Designing a minibinder against 8-oxo-dGTP diphosphatase

How can a small helical protein cover a surface that mixes hydrophobic side chains, acidic groups and exposed loop backbone? Nonpolar surface favors burial, while polar groups need new partners when they lose their water. This site on 8-oxo-dGTP diphosphatase from Bacillota poses both demands. All structures and outcomes here are computed predictions, and none comes from an assay.

Target sequence: MKSPVTTLCYIEQDDKYLMLHRIKKKNDLNEDKWVGIGGHAEEGESPEDCLLREAMEETGLSLTSYQFRGLVTFVSDKWGTEYMCLYTADGFEGEMIDCNEGCLEWIAKSKIPELNLWTGDLIFFRLLEEKVPFFSLKLRYEGDLLAEWQLNGKDMTGTVLSDEKWKEILDSLKQV

Starting binder: SSAREKILILMQRVYVGGEEGEEKAERLAAILKKAKGMSDEELIAAVKEVLATDSSDSLLKQLKKAVEEAEAQ

This is the structural model for those sequences.
Amino acid sequence: MKSPVTTLCYIEQDDKYLMLHRIKKKNDLNEDKWVGIGGHAEEGESPEDCLLREAMEETGLSLTSYQFRGLVTFVSDKWGTEYMCLYTADGFEGEMIDCNEGCLEWIAKSKIPELNLWTGDLIFFRLLEEKVPFFSLKLRYEGDLLAEWQLNGKDMTGTVLSDEKWKEILDSLKQV
Amino acid sequence: SSAREKILILMQRVYVGGEEGEEKAERLAAILKKAKGMSDEELIAAVKEVLATDSSDSLLKQLKKAVEEAEAQ
Repeated sequence: MKSPVTTLCYIEQDDKYLMLHRIKKKNDLNEDKWVGIGGHAEEGESPEDCLLREAMEETGLSLTSYQFRGLVTFVSDKWGTEYMCLYTADGFEGEMIDCNEGCLEWIAKSKIPELNLWTGDLIFFRLLEEKVPFFSLKLRYEGDLLAEWQLNGKDMTGTVLSDEKWKEILDSLKQV
Repeated sequence: SSAREKILILMQRVYVGGEEGEEKAERLAAILKKAKGMSDEELIAAVKEVLATDSSDSLLKQLKKAVEEAEAQ
């Protein structure tokens, strides 16, 4: 069974992320969830080639400033495994188009926890906001329940992510 | 059930993404570890006890709403 490489991008402006509400097909792993922009890398594409193509296809925007922030290993008992190249983009040109994948909306970063999203996304949103170095994050689901997660190979399953725990994590990620 | 699953998911979101008191988050994590051995009624009762005090945390509010909806059934 193949484990595809994909891209996932959160385009940001004015303390908001551009989010896609997937309100389309039955049998969509993201059905009725809010996600970032992205898709499967095609033959011969780098992650950046995929990133730019998917942004144009889904939003009409040409990304002019973006960063490769981490690798998210998404594991599902229903959908299999994806290796997701996670990006943020803070520079773009063009005008947004209607997206065939669903509805695009600029969502305030403070409102993200109110959305129907994959639970593990809350973990990488915090990592993105803290501007941590490149990270590897495994998120394994049984249905929609986060059954296991790892940060840089360390099992973090069941960890309560209090402010104190976050301070520990962030200190370790920024260690010299 | 669907209501049970929603409650379990929201409990997780509180302790991975919430900003309110660590004490509630730790109690929810402990309940989640035992959830497979609980009936729906036992789970709802345990979670309600954690939610007895009010919170401004959006995830705790969502969890409270989900519990109230499950009870109304």

The binder has 73 residues, so every residue numbered above 100 belongs to the target. Each design is compared with the parent sequence, the best so far, and its mutations carry forward only if it scores above that parent.

1. What does Ile9→Met/Arg13→Lys/Val16→Thr/Leu59→Ser do? Prediction: It scores below the parent sequence. In helix 1, Met9 loosens the packing on target Asp144 and Leu145, and Lys13 trades hydrogen bonds to Thr119 and the Leu117 backbone for the backbones of Pro113 and Leu115. Thr16 gains packing on Thr119 and Ile123, while Ser59 in helix 4 lets go of Pro113. No single mutation can be blamed.

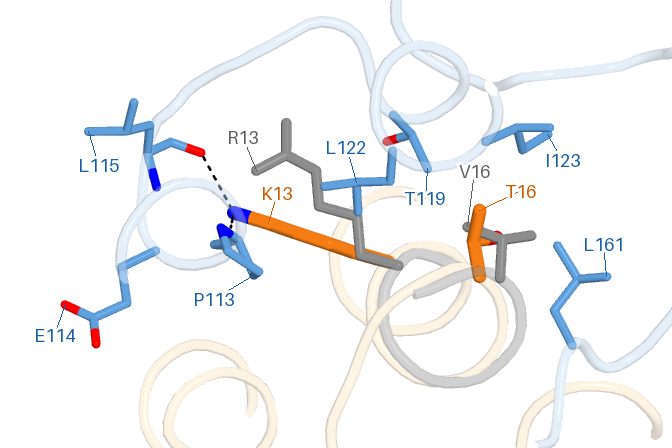
Arg13→Lys and Val16→Thr, with old side chains gray, new ones orange and target residues, including Pro113, Thr119 and Leu122, blue. These views use one predicted model apiece and draw its polar contacts as dashes; the description keeps to bonds found in a majority of the models.

2. How does Leu8→Phe/Glu22→Asp/Ala25→Arg/Glu26→Asp fare? Prediction: It scores far below the parent. In helix 2, the shorter aspartates lose the glutamates' contacts with target Ser162 and Val160, while Phe8 and Arg25 only graze the surface. Binder Tyr15 also loses its backbone-to-backbone hydrogen bond with Leu161, although it and Val16 gain some packing.

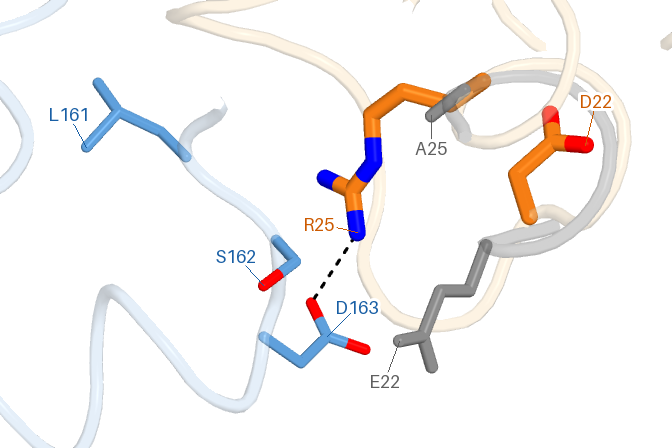
Glu22→Asp and Ala25→Arg near target Leu161, Ser162 and Asp163, with the old binder laid onto the new pose.

3. What follows from Gly18→Pro, in the loop after helix 1? Prediction: The design scores below the parent. Glycine brushes target Leu161, whereas proline rests against Pro113, and binder Leu59 and Gln62 both lose their hold on that residue. The stiffer loop may gain its contact at the expense of helix 4.

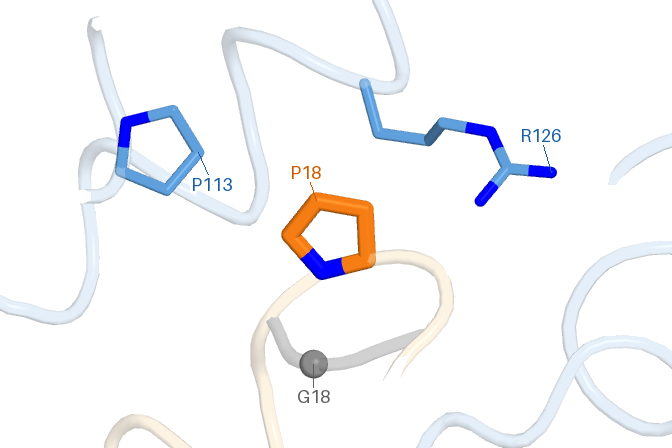
Gly18→Pro with target Pro113 and Arg126.

4. What about Leu8→Met/Ile9→Val/Ala29→Thr/Ser58→Thr? Prediction: This set scores below the parent. Met8 and Thr29 turn glancing contacts with target Leu145 and Val160 into packing, and Val9 and Thr58 keep their predecessors' partners. Binder Gln62 loses its hydrogen bond to the Pro113 backbone, but the contacts do not clearly explain the decline.

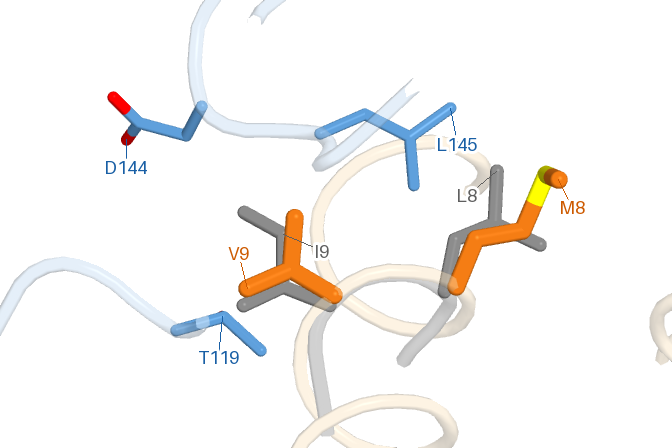
Ile9→Val and Leu8→Met with target Thr119, Asp144 and Leu145.

5. Where does Gln12→Arg/Arg13→Asn/Leu59→Ala land? Prediction: It scores far below the parent. The original residues supply hydrogen bonds to target Thr119 and the backbones of Leu146 and Leu117, plus packing against Pro113. The variant cannot be placed reliably, so its contacts are unknown. Replacing two neighboring hydrogen-bonding residues is a plausible cause.

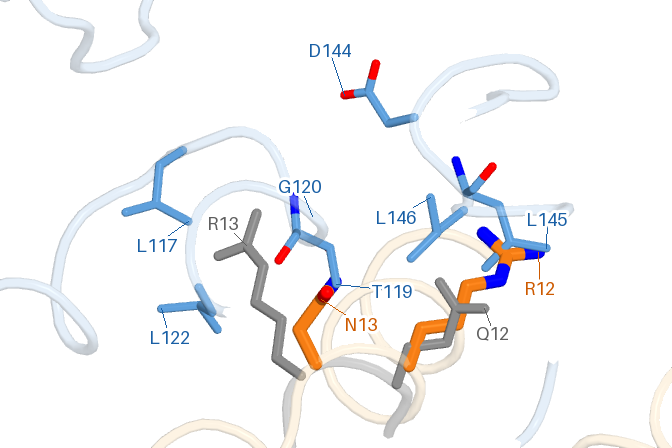
Arg13→Asn and Gln12→Arg laid onto the parent's pose, near target Leu117, Thr119 and Leu146.

6. What does Ile9→Gln do alone? Prediction: It scores below the parent. Isoleucine sits against target Asp144 and Leu145, while glutamine only skims these and nearby residues. Despite added contacts from binder Arg13 and Val16, a flexible polar side chain seems a poorer match here than a branched hydrophobic one.

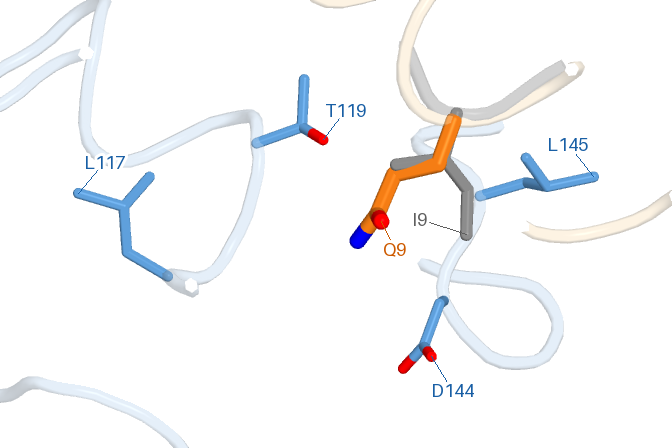
Ile9→Gln with target Leu117, Thr119, Asp144 and Leu145.

7. How does Gln62→Glu, in helix 4, compare? Prediction: The variant scores below the parent. Glutamine's amide donates a hydrogen bond to the target's Pro113 backbone, which a carboxylate cannot do. Glu62 finds no lasting contact, and binder Leu59 also leaves Pro113. Repulsion from nearby Glu114 may contribute.

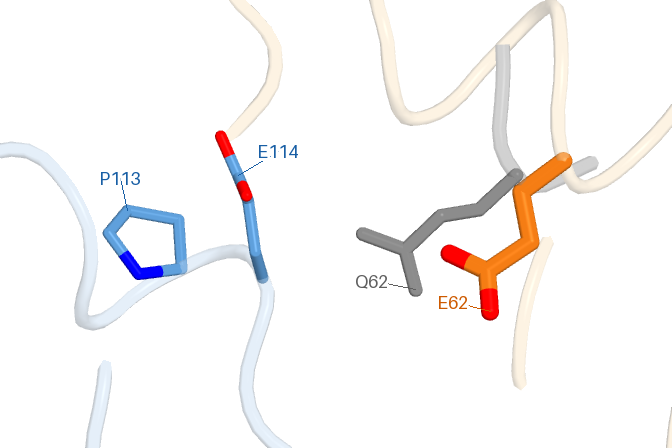
Gln62→Glu with target Pro113 and Glu114.

8. What happens with Ile9→Val alone? Prediction: It scores above the parent and is carried forward. Valine keeps the packing on target Asp144 and Leu145 with one less carbon, perhaps letting helix 1 settle differently. Binder Glu5 gains a hydrogen bond to the Asp144 backbone, Arg13 gains one to Asn116, and Val16 meets Thr119, though Gln62 loses its bond to Pro113. In design 4, the accompanying mutations evidently mask this benefit.

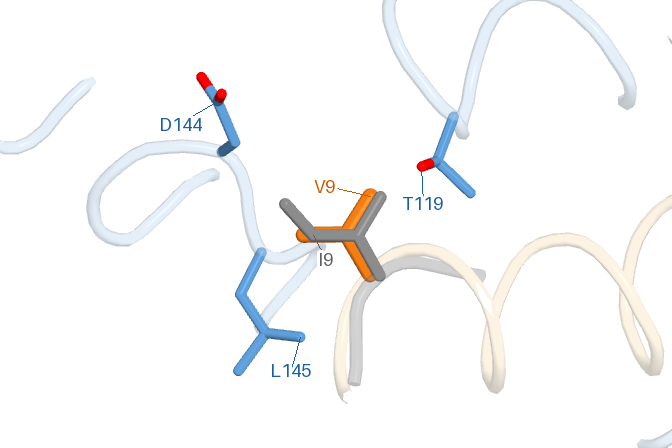
Ile9→Val with target Thr119, Asp144 and Leu145.

9. What comes of Val16→Ile/Gly17→Asn/Leu28→Ala? Prediction: The combination scores far below the new parent. Position 16 shifts from target Thr119 and Ile123 to Leu161, Asn17 reaches Pro113, and position 28 stays off the interface. The hydrogen bonds from binder Tyr15 to Leu161 and from Arg13 to Asn116 disappear, suggesting that helix 1 sits less well.

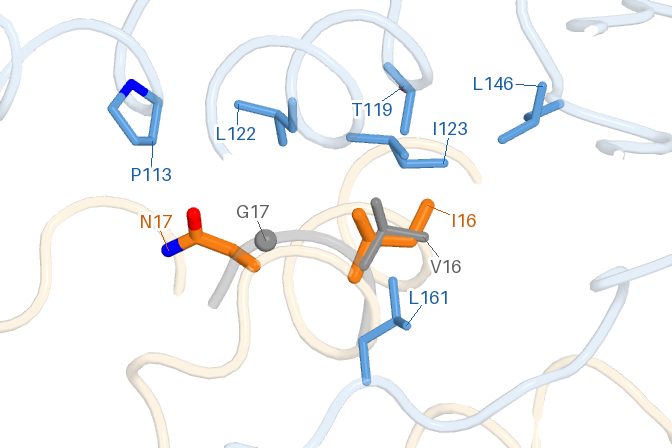
Val16→Ile and Gly17→Asn with target Pro113, Thr119, Ile123 and Leu161.

10. How does Ala25→Arg fare by itself? Prediction: It scores far below the parent. Alanine lightly touches target Val160, while arginine brushes Leu161, Ser162 and Asp163 without forming a salt bridge. Binder Tyr15 loses its backbone bond to Leu161, and Arg13 its bond to Thr119. The bulk probably disturbs the fit against this loop, as it may in design 2.

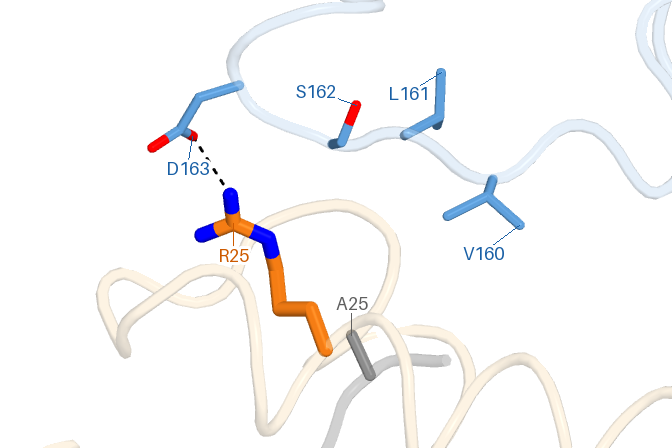
Ala25→Arg with target Val160, Leu161, Ser162 and Asp163.

11. What does Val16→Ile/Gly17→Asn/Gly18→Pro/Ser58→Val do? Prediction: It scores above the parent, and all four mutations are kept. Ile16 now lies against target Leu122 and Ile123, Asn17 against Pro113 and Pro18 against Leu161. Val58 retains the Glu114 contact, and binder Glu22 gains a hydrogen bond to Ser162. Pro18 and Ile16 have different partners than in designs 3 and 9, so the loop region may act as a unit, though Val58 could also contribute.

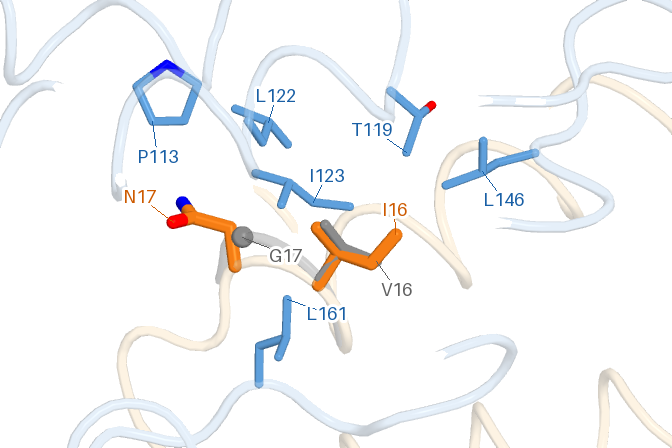
Val16→Ile and Gly17→Asn with target Pro113, Leu122, Ile123 and Leu161.

12. What is the effect of Arg13→Trp? Prediction: The design scores far below the parent. Tryptophan packs broadly and keeps a hydrogen bond to target Thr119, but gives up arginine's bonds to the Leu115 and Leu117 backbones. Binder Asn17, Val58 and Gln62 lose contacts too, and a new salt bridge from Lys36 to Glu142 does not compensate. This loop appears to prefer arginine's multiple donors to a large ring.

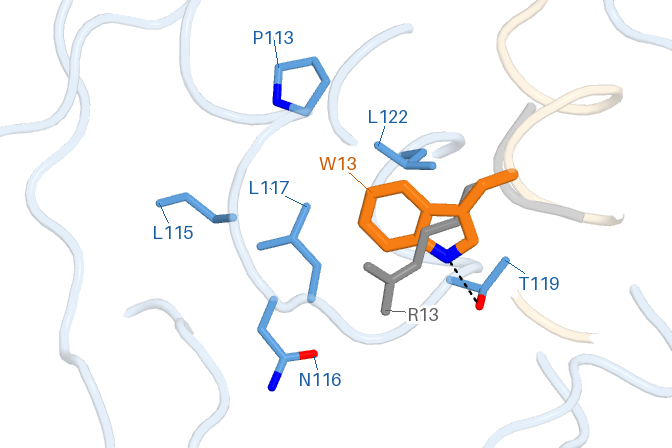
Arg13→Trp with target Leu115, Leu117, Thr119 and Leu122.

13. How does Gly21→Asp/Leu28→Ala/Leu32→Tyr compare? Prediction: It scores above the parent and replaces it. None of the old residues has a lasting target contact, and of the new ones only Tyr32 grazes Leu145. Elsewhere, binder Leu8 settles on Leu145, Asn17 meets Leu122, and Glu22 moves its hydrogen bond from Ser162 to the Asp163 backbone, leaving the like-charged Glu164. The gain is probably indirect and cannot be assigned to one mutation.

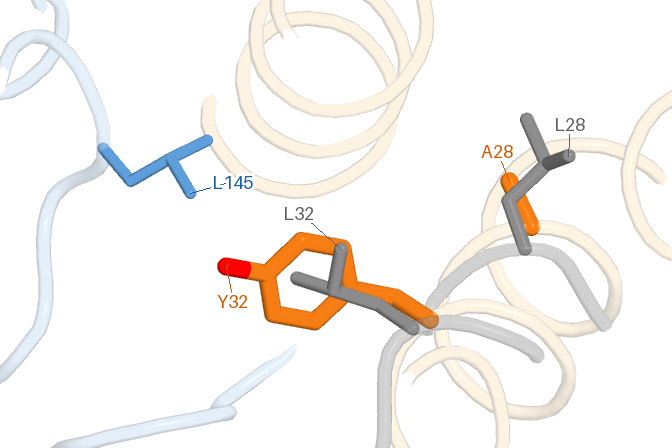
Leu32→Tyr and Leu28→Ala with target Leu145.

14. What follows from Ile16→Asp? Prediction: This variant scores far below the parent. Isoleucine rests on target Ile123 in a largely nonpolar patch, whereas the aspartate design has no dependable modelled placement. Burying a charge among hydrophobic side chains is the likely cost.

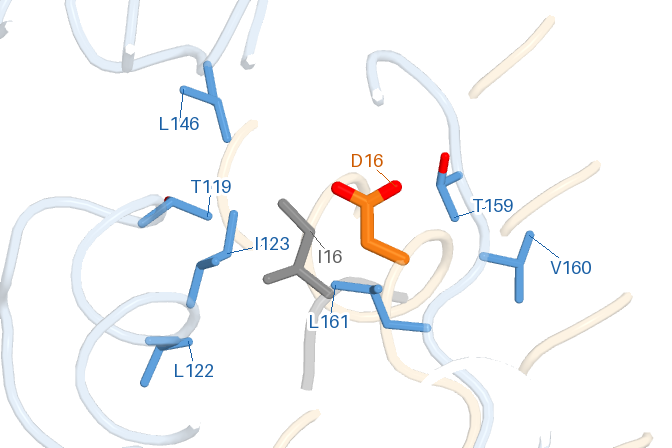
Ile16→Asp with target Leu122, Ile123, Leu146 and Leu161.

15. What about Glu26→Leu? Prediction: It scores about level with the parent, so Glu26 stays. Both side chains lie against target Val160. The contact may depend more on nonpolar reach than on charge, consistent with its loss by the short, polar aspartate in design 2.

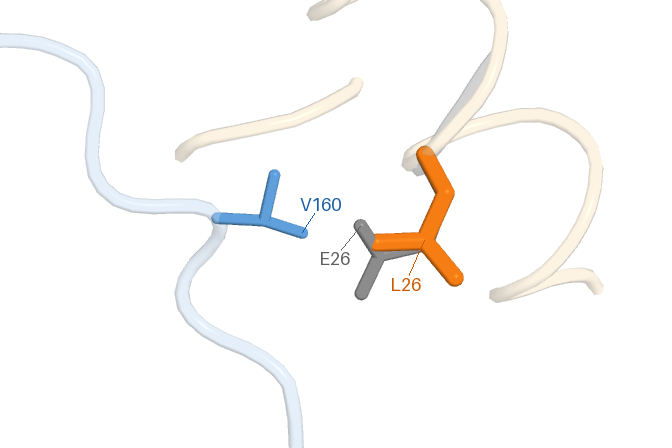
Glu26→Leu with target Val160.

16. Where does Glu22→Lys/Leu59→Val/Gln62→Phe land? Prediction: It scores below the parent. Lys22 forms a salt bridge with target Glu164 but loses the hydrogen bond to the Asp163 backbone. Phe62 replaces a bond to the Glu114 backbone with packing, position 59 still only brushes Pro113, and binder Asn17 leaves Pro113. These losses may outweigh the better charge pairing.

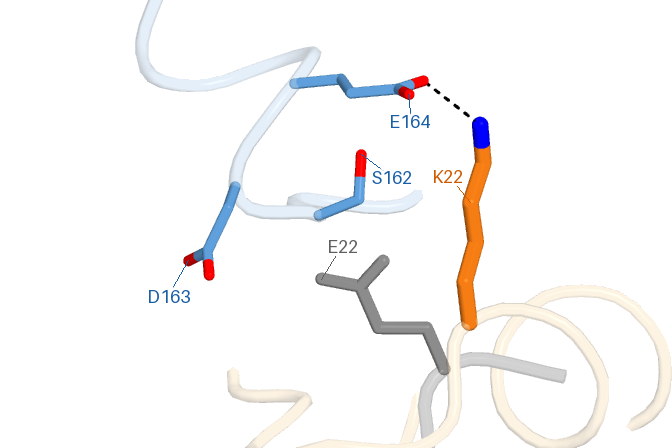
Glu22→Lys with target Ser162, Asp163 and Glu164.

17. What does Ile16→Val do? Prediction: The two designs score about the same, and Ile16 stays. Packing shifts from target Ile123 to Leu122, and binder Asn17 loses its Pro113 contact. Either branched hydrophobic residue seems to suit this patch.

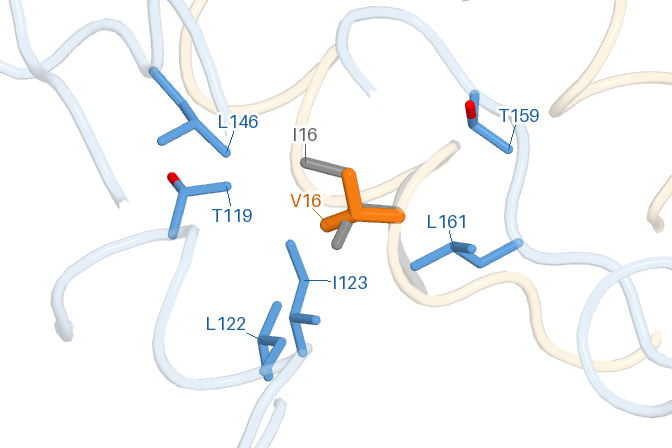
Ile16→Val with target Thr119, Leu122 and Ile123.

The best overall is design 13, which scores far above the start and has a confidently predicted interface. It carries Ile9→Val/Val16→Ile/Gly17→Asn/Gly18→Pro/Gly21→Asp/Leu28→Ala/Leu32→Tyr/Ser58→Val. All three mutations of design 9 are among them, a reminder of how much the surrounding sequence matters.

Final binder: SSAREKILVLMQRVYINPEEDEEKAERAAAIYKKAKGMSDEELIAAVKEVLATDSSDVLLKQLKKAVEEAEAQ

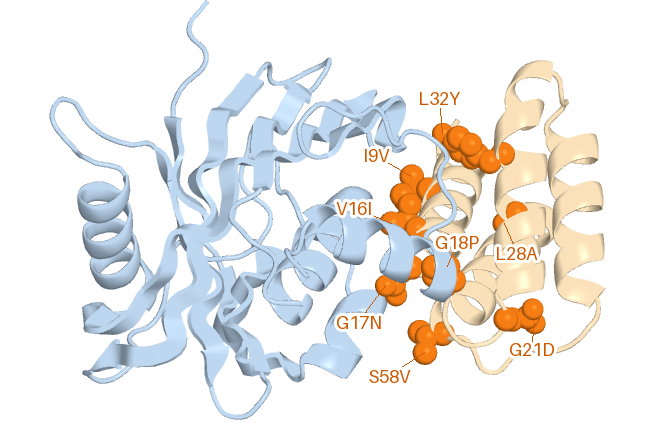
The final complex, with the target pale blue, the binder pale orange and side chains that differ from the start as orange spheres.

The predictions favor an interface carried by binder helix 1. Leu8 and a compact Val9 cover target Leu145, and valine or isoleucine at position 16 meets the Leu122 and Ile123 patch. Hydrogen bonds accompany this packing: Gln12 to the Leu146 backbone, Arg13 to Thr119 and the Leu117 backbone, and the Tyr15 backbone to that of Leu161. Every design seen to lose this last bond scores far below its parent.

Around that core, the predictions favor Asn17 with Pro18 in the loop, hydrogen bonds from Glu22 and Gln62 to target backbone, and glutamate or leucine at position 26 against Val160. They disfavor glutamine at position 9, tryptophan at 13, an acid at 16 or 62, and arginine in place of the small Ala25. Extra packing or a new salt bridge is not expected to help when it costs hydrogen bonds to the target's backbone.